A phenylalanine on one of the target's helices marks a binding site that also takes in several strands and their connecting loops. The target is coenzyme PQQ synthesis protein D (PqqD) from Bacillota, and the binder is a 64-residue miniprotein. All structures and outcomes here are a model's predictions, plausible but not verified by experiment.

Target sequence: MKIKEGYLVREIADCYIVVPVGERVIEFKGIMTLNDTGNFIWRCLTEDISYNQLLTSILDEYEIDEVTAKADLDDFIQSARESGVLEE

Starting binder: SNFFPMEVYPDNPEEPTPAQRLIAVILSLLASGEIDDEELDRLLIAFLEALKREEAEAAKKKKQ

Backbone model:
Amino acid sequence: MKIKEGYLVREIADCYIVVPVGERVIEFKGIMTLNDTGNFIWRCLTEDISYNQLLTSILDEYEIDEVTAKADLDDFIQSARESGVLEE
Amino acid sequence: SNFFPMEVYPDNPEEPTPAQRLIAVILSLLASGEIDDEELDRLLIAFLEALKREEAEAAKKKKQ
């Protein structure tokens, strides 16, 4: 799975804002915000990665338990899927 | 579970808040390609400021 091309991430203060660019604006009519964990997940998804590889990367980067990491990842994937930004 | 990693703010036309009106402006400029990084960042700052103000106002109403 990976994020579709045509999105730009801007860091504004301590927040990450994702905007569509070019023709992607027609398909995605909105803006997304990411926290630090969301930005990390987004960057991992710039290339094709499996769920288990991504979960492992989160556990390696953060001092959180597997149950919490899985819940956060599942929430991210659900939002990305519903927004149409995820290529699977 | 303790963090919500992604929040989506649609370009919702029904009763747009000030923050939602800024989304429409930002998307229009991105679609035309007539915006540079500094202009985009200024609009994104304005969007975040409007959003924080609206959230603070909503929180005050809940205390009543």

The binder meets the target through an N-terminal loop, a short strand and two helices. Each step makes substitutions in the reference, the best binder so far, which at first is the starting design.

What happens with L27H and A31L? In the binder's first helix, L27 rests on the target's P20, K29 and G30, and A31 on its V25.

Predicted binding is essentially unchanged, and the reference stays. H27 trades target P20 for V25 and hydrogen-bonds to the G30 backbone, while L31 still meets V25. Gains and losses may cancel.

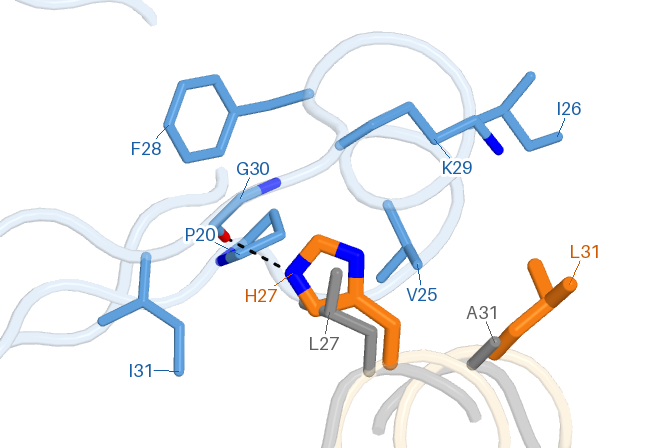
L27H and A31L near target P20, V25, K29 and G30, with old side chains gray, new ones orange and target residues blue. The close-ups each come from a single predicted structure, whose polar contacts are dashed; only those that persist from model to model count as bonds in the text.

How does P5G fare alone? The binder's P5, in the N-terminal loop, only grazes target T33, L34, N35 and G38.

The predicted effect is positive, and P5G enters the reference. G5 forms backbone hydrogen bonds with target N35. Elsewhere, binder S1 bonds to target D72, and binder L30 to the backbone of target G22. Glycine has the amide hydrogen and flexibility that proline lacks, which probably lets the loop settle against the target.

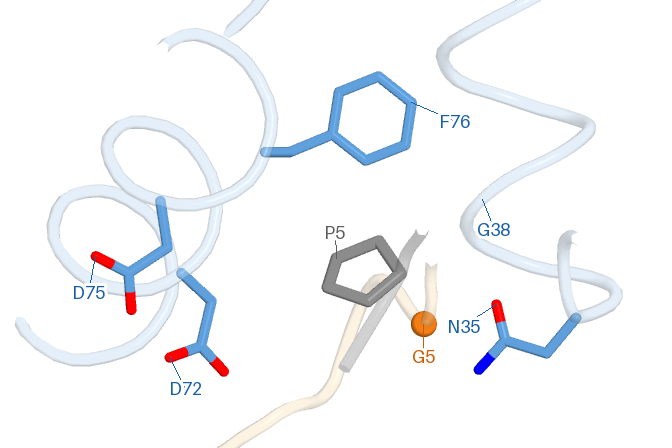
P5G beside target N35, G38 and D72.

What follows from L30R with L44H? Binder L30 touches target V19 as well as G22, and L44, in the second helix, lies against target R10, I12 and I17.

The pair is expected to reduce affinity and is dropped. R30 shifts to target P20 and the F28 backbone, and H44 exchanges R10 for I31. Polar groups probably suit these largely nonpolar surfaces less well than leucine, though either substitution could be responsible.

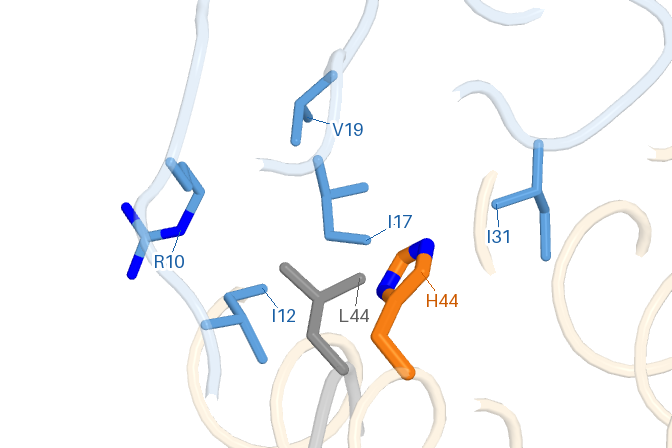
L44H among target R10, I12, I17 and I31.

Do F4H and N12D alter the picture? Binder F4 sits among target T37, I41, I58, D72, L73 and F76, while binder N12 has no lasting contact.

Predicted binding is reduced, so the reference stands. H4 leaves that pocket and hydrogen-bonds to target S79, and the neighbouring F3 loses its backbone bonds to target N35 and T37. D12 still has no steady partner. The likeliest cost is the vacated hydrophobic pocket.

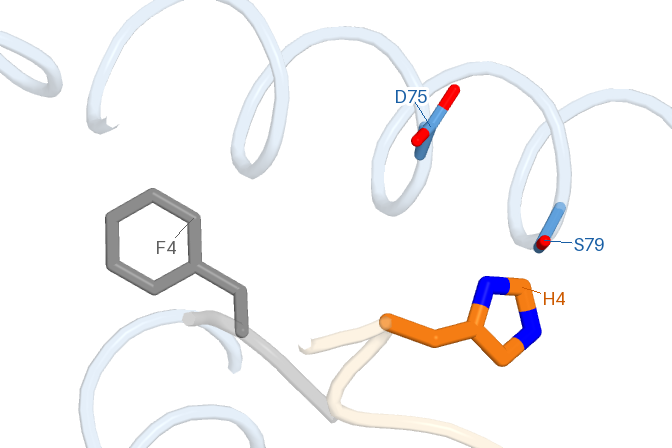
F4H near target D75 and S79, with the old binder laid onto the new pose.

What about S1K with M6L? Binder S1 hydrogen-bonds to target D72, and M6 lies on target M32, L34, F76, S79 and A80.

This step is predicted to destabilize the complex and is set aside. K1 hardly reaches D72 despite their opposite charges, and L6 keeps all of methionine's partners except A80. Binder G5 loses its bonds to target N35, while F4 gains one to target G38. This step alone cannot show which substitution carries the cost.

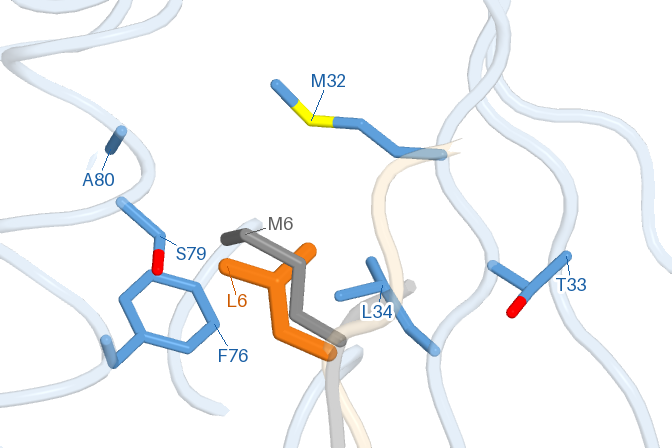
M6L against target M32, L34, F76, S79 and A80.

And if S1K is paired with F4Y? The binder's serine bonds to target D72, and its phenylalanine fills the pocket lined by target I41, I58 and L73.

The predicted effect is negative, and neither is kept. K1 has no steady contact. Y4 lies outside the pocket, against target D75 and F76, with several new hydrogen bonds. Its hydroxyl may be hard to bury among nonpolar side chains, and the new bonds apparently do not repay the losses.

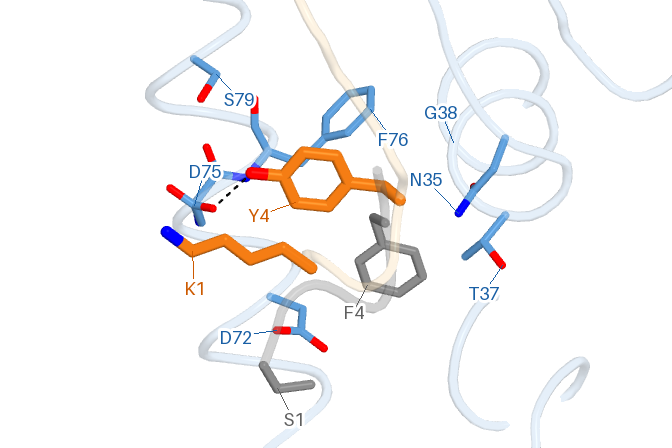
F4Y and S1K with target N35, G38, D72, D75 and F76.

How do F3M and L27D fare together? Binder F3 lies against target T37, Y62, I64 and D72, and L27 against target P20, K29 and G30.

Predicted binding is sharply reduced, and the reference stays. M3 keeps the same packing partners but loses a backbone bond to D72. D27 gives up leucine's packing for a hydrogen bond to the G30 backbone. A short, charged side chain is costly to strip of water, so L27D is the stronger suspect, although it is not tested alone.

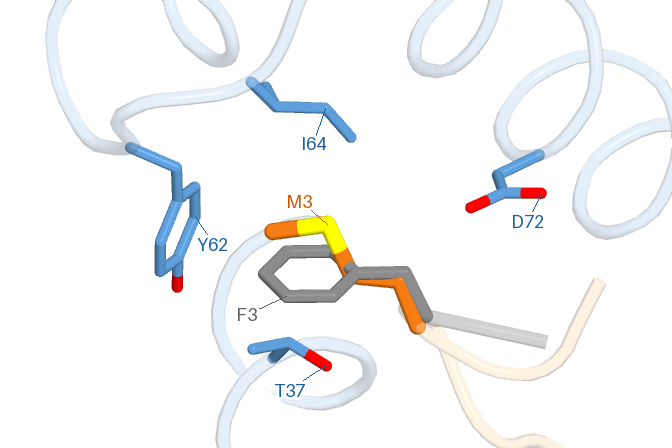
F3M beside target T37, Y62, I64 and D72.

What do S1N and V8S do? Binder S1 bonds to target D72, and V8, in the strand, touches target F28 and M32.

They are expected to reduce affinity and are discarded. N1 only brushes D72, and S8 hydrogen-bonds to target S83 in place of valine's packing. An exposed hydrogen bond competes with water, so it may be a poor exchange for nonpolar contact.

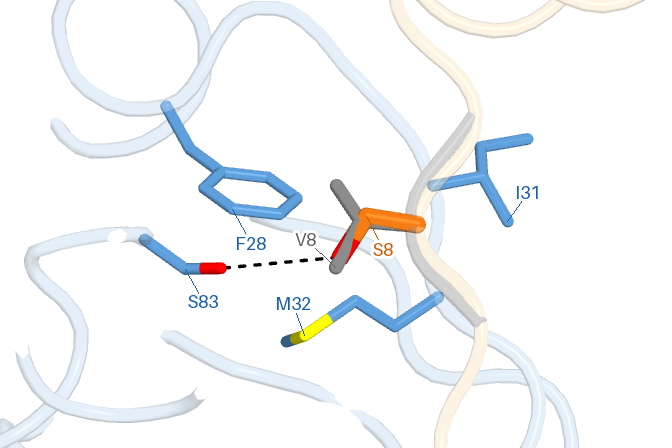
V8S near target F28, M32 and S83.

Where do F3Y and L48V lead? Binder F3 rests on target T37, Y62, I64 and D72, and L48 on target I12, C15 and I17.

The predicted effect is about neutral, leaving the reference in place. Both new side chains keep their predecessors' partners, with mixed gains and losses elsewhere. Position 3 seems to have room for a hydroxyl, and position 48 seems to accept a shorter hydrophobic group.

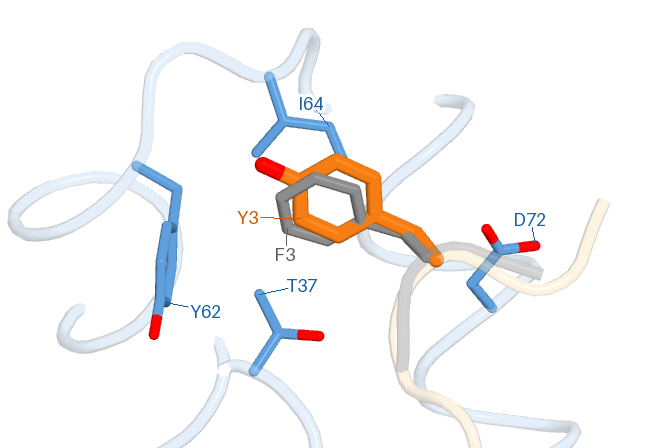
F3Y against target T37, Y62, I64 and D72.

What if F3I accompanies A31L? The binder's F3 ring covers the patch around target Y62 and I64, and its A31 touches target V25.

Affinity is expected to stay much the same, and the step is not carried forward. I3 loses Y62 but holds target T37, I64 and D72, while L31 adds target I26. An aromatic ring therefore looks dispensable at position 3, unless the larger residue at 31 is compensating.

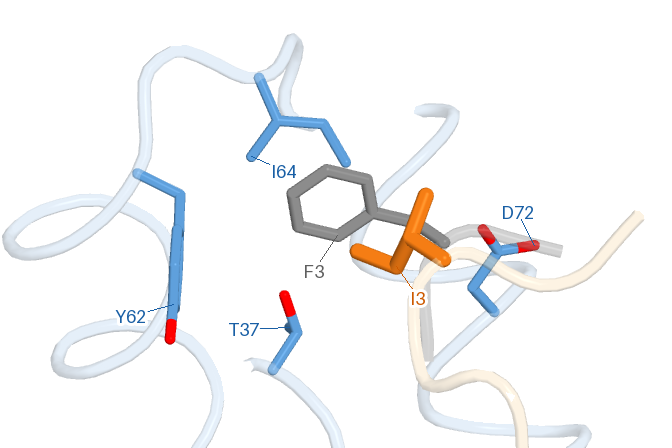
F3I with target T37, Y62, I64 and D72.

How does the complex respond to F4W and D41Y? Binder F4 occupies its pocket, and D41 forms a salt bridge with target R10 and touches I12.

Predicted binding is roughly unchanged, and the reference holds. W4 keeps most pocket contacts, including target I41 and I58, and hydrogen-bonds to the D72 backbone. Y41 replaces the salt bridge with packing against R10. The pocket appears to accept a larger ring that remains mostly nonpolar.

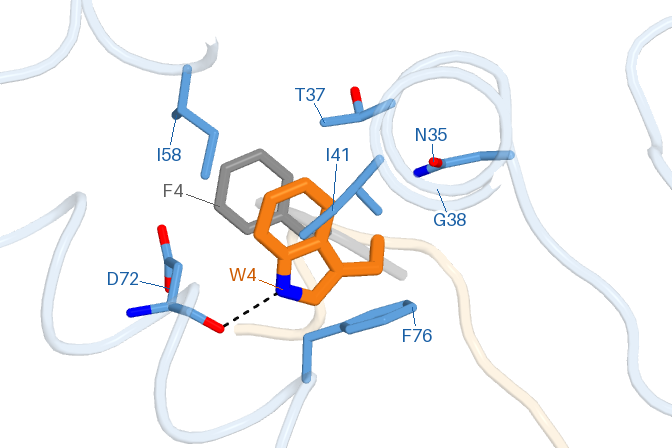
F4W among target T37, I41, I58, D72 and F76.

What comes of S1P with E7R? Binder S1 bonds to target D72, and E7 pairs backbone to backbone with target T33.

The substitutions are predicted to destabilize the complex and are left behind. R7 keeps the pairing, while P1 scarcely meets D72. Losing the serine's bond may contribute, but it also vanishes in the previous two steps at no net cost, so the contacts do not fully explain this result.

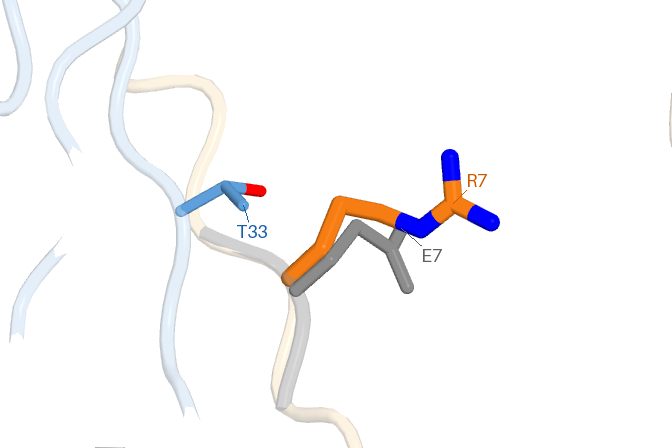
E7R next to target T33.

What about E7R with L44E? Binder E7 pairs with target T33, and L44 covers target R10, I12 and I17.

The predicted effect is strongly negative, and the reference stays. R7 again keeps its pairing, but E44 touches only I12 and makes no salt bridge with R10. Binder D11 also loses its backbone bond to target K29. A charge on this hydrophobic patch probably unsettles the interface, though E7R may share the blame.

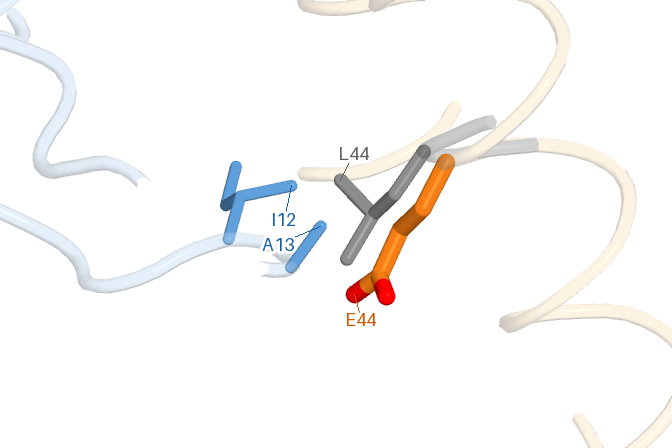
L44E near target I12 and A13, with the old binder laid onto the new pose.

How do F3E and L40W turn out? Binder F3 lies on target T37, Y62, I64 and D72, and L40 leans on target R10.

They are expected to reduce affinity greatly and are dropped. E3 retains backbone bonds to target N35 and T37 but none of the packing, and W40 moves to target V19. Glutamate plausibly suffers both from lost nonpolar contact and from repulsion by D72; the tryptophan's share is unknown.

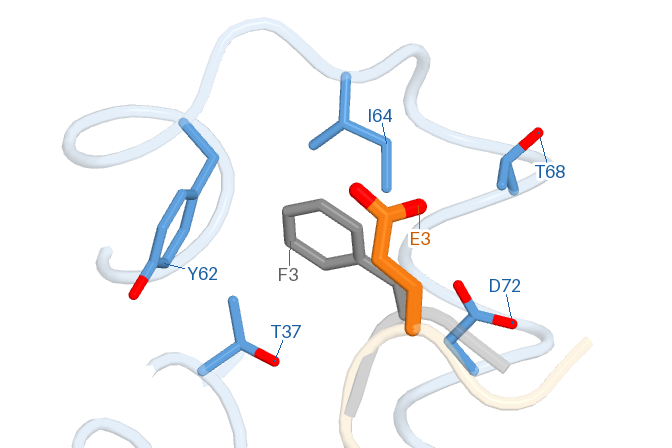
F3E near target T37, Y62, I64 and D72.

What do I23Y and L30W bring? Binder I23 touches target I31, and L30 meets target V19 and the G22 backbone.

Predicted binding is about the same, so neither is adopted. Y23 adds target I17 and a bond to the V18 backbone, and W30 spreads over target L8, V19 and V21. Binder Y9, D11 and I26 lose contacts, however, so the extra bulk may simply redistribute the packing.

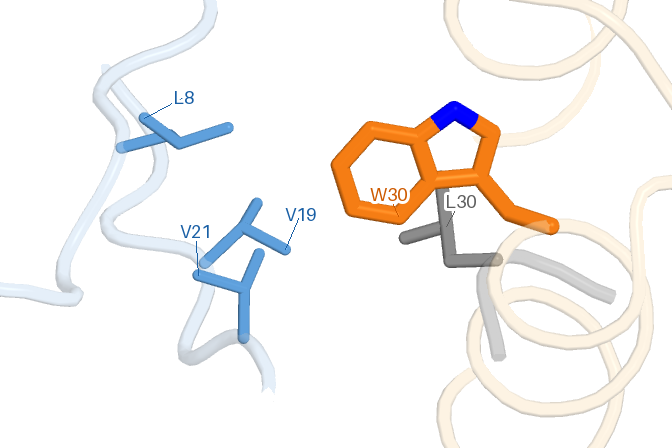
L30W by target L8, V19 and V21, with the old binder laid onto the new pose.

What happens when M6L comes with S32K? Binder M6 rests on target M32, L34, F76, S79 and A80, while binder S32 has no steady contact.

This step is predicted to stabilize the complex, and both substitutions join P5G in the reference. L6 again loses only A80, and K32 finds no lasting partner. Binder F4 gains backbone bonds to target N35 and G38 as G5 loses its own. Since M6L fares worse alongside S1K, its companion evidently matters: S1K may hurt, or S32K may help in a way the contacts do not show.

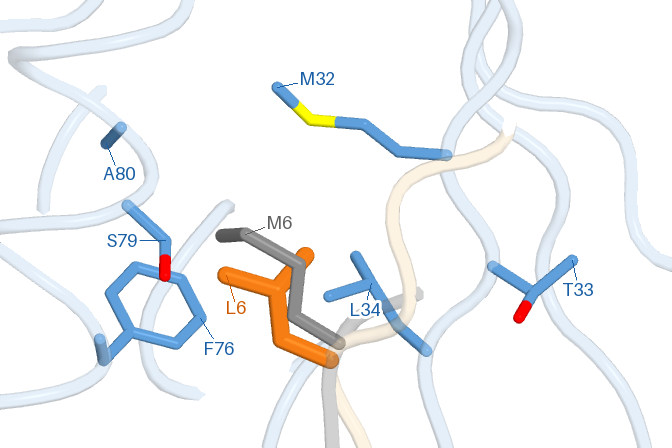
M6L among target M32, L34, F76, S79 and A80.

How do F47W and K52R fare in the second helix? Binder F47 touches target I31, and K52 makes no persistent contact.

Predicted binding is improved, and both enter the reference. W47 spans target I17, I31 and T33, and R52 forms a salt bridge with target D14, although binder L48 loses target I12 and I17. The broader ring and the charge pair could each contribute.

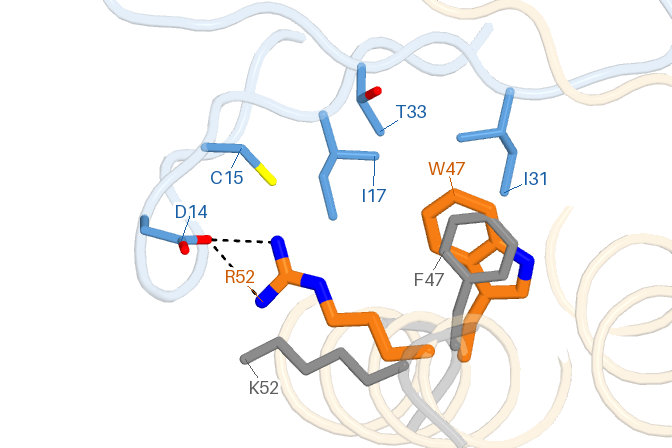
F47W and K52R with target D14, I17, I31 and T33.

What results from I23R with R52K? Binder I23 lies on target I31, and R52 pairs with target D14.

The step is predicted to destabilize the complex severely and is not kept. R23 still touches I31, but K52 loses D14, and the salt bridge between binder D37 and target R10 also disappears. The lost charge pairs and a new charge against a nonpolar surface are both plausible causes.

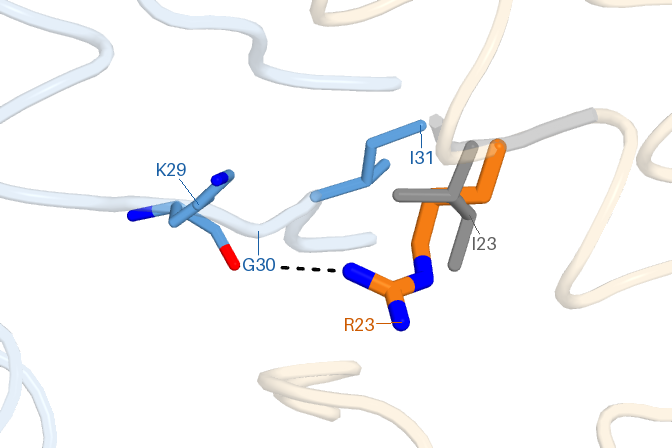
I23R near target K29, G30 and I31.

The best design overall carries P5G, M6L, S32K, F47W and K52R. Its predicted binding is much improved over the start, and its interface is modelled with confidence.

Final binder: SNFFGLEVYPDNPEEPTPAQRLIAVILSLLAKGEIDDEELDRLLIAWLEALRREEAEAAKKKKQ

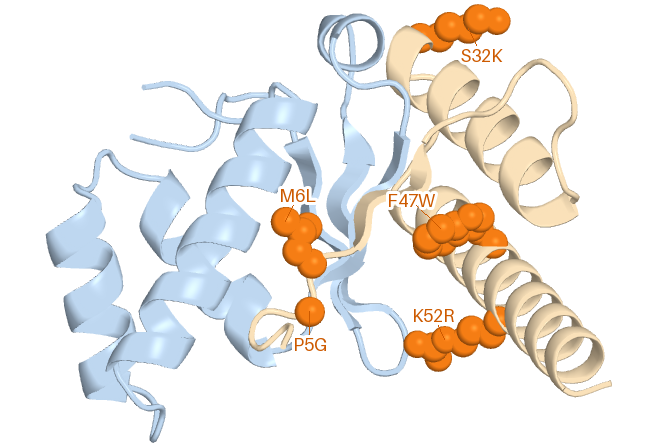
The final complex, with the target pale blue, the binder pale orange and side chains that differ from the start as orange spheres.

Against this target, the predictions favor a binder loop with hydrophobic anchors. Position 4 takes phenylalanine, or apparently tryptophan, in the pocket formed by target I41, I58 and F76. Position 3 suits a bulky, largely nonpolar group beside target Y62 and I64, and position 6 a nonpolar one on target M32 and L34. Glycine is preferred to proline at position 5, the only gain traced to a single substitution.

Beyond the loop, the favored binder pairs the backbones of E7, Y9 and D11 with target T33, I31 and K29. It places hydrophobic side chains at 8, 23, 27, 30 and 44, with tryptophan at 47, and sets charges where they have partners: binder D37 and D41 at target R10, and binder R52 at target D14. Although the evidence comes from paired substitutions, the predictions argue against replacing binder S1, against histidine or tyrosine at 4, and most strongly against charged side chains at 3, 23, 27 and 44.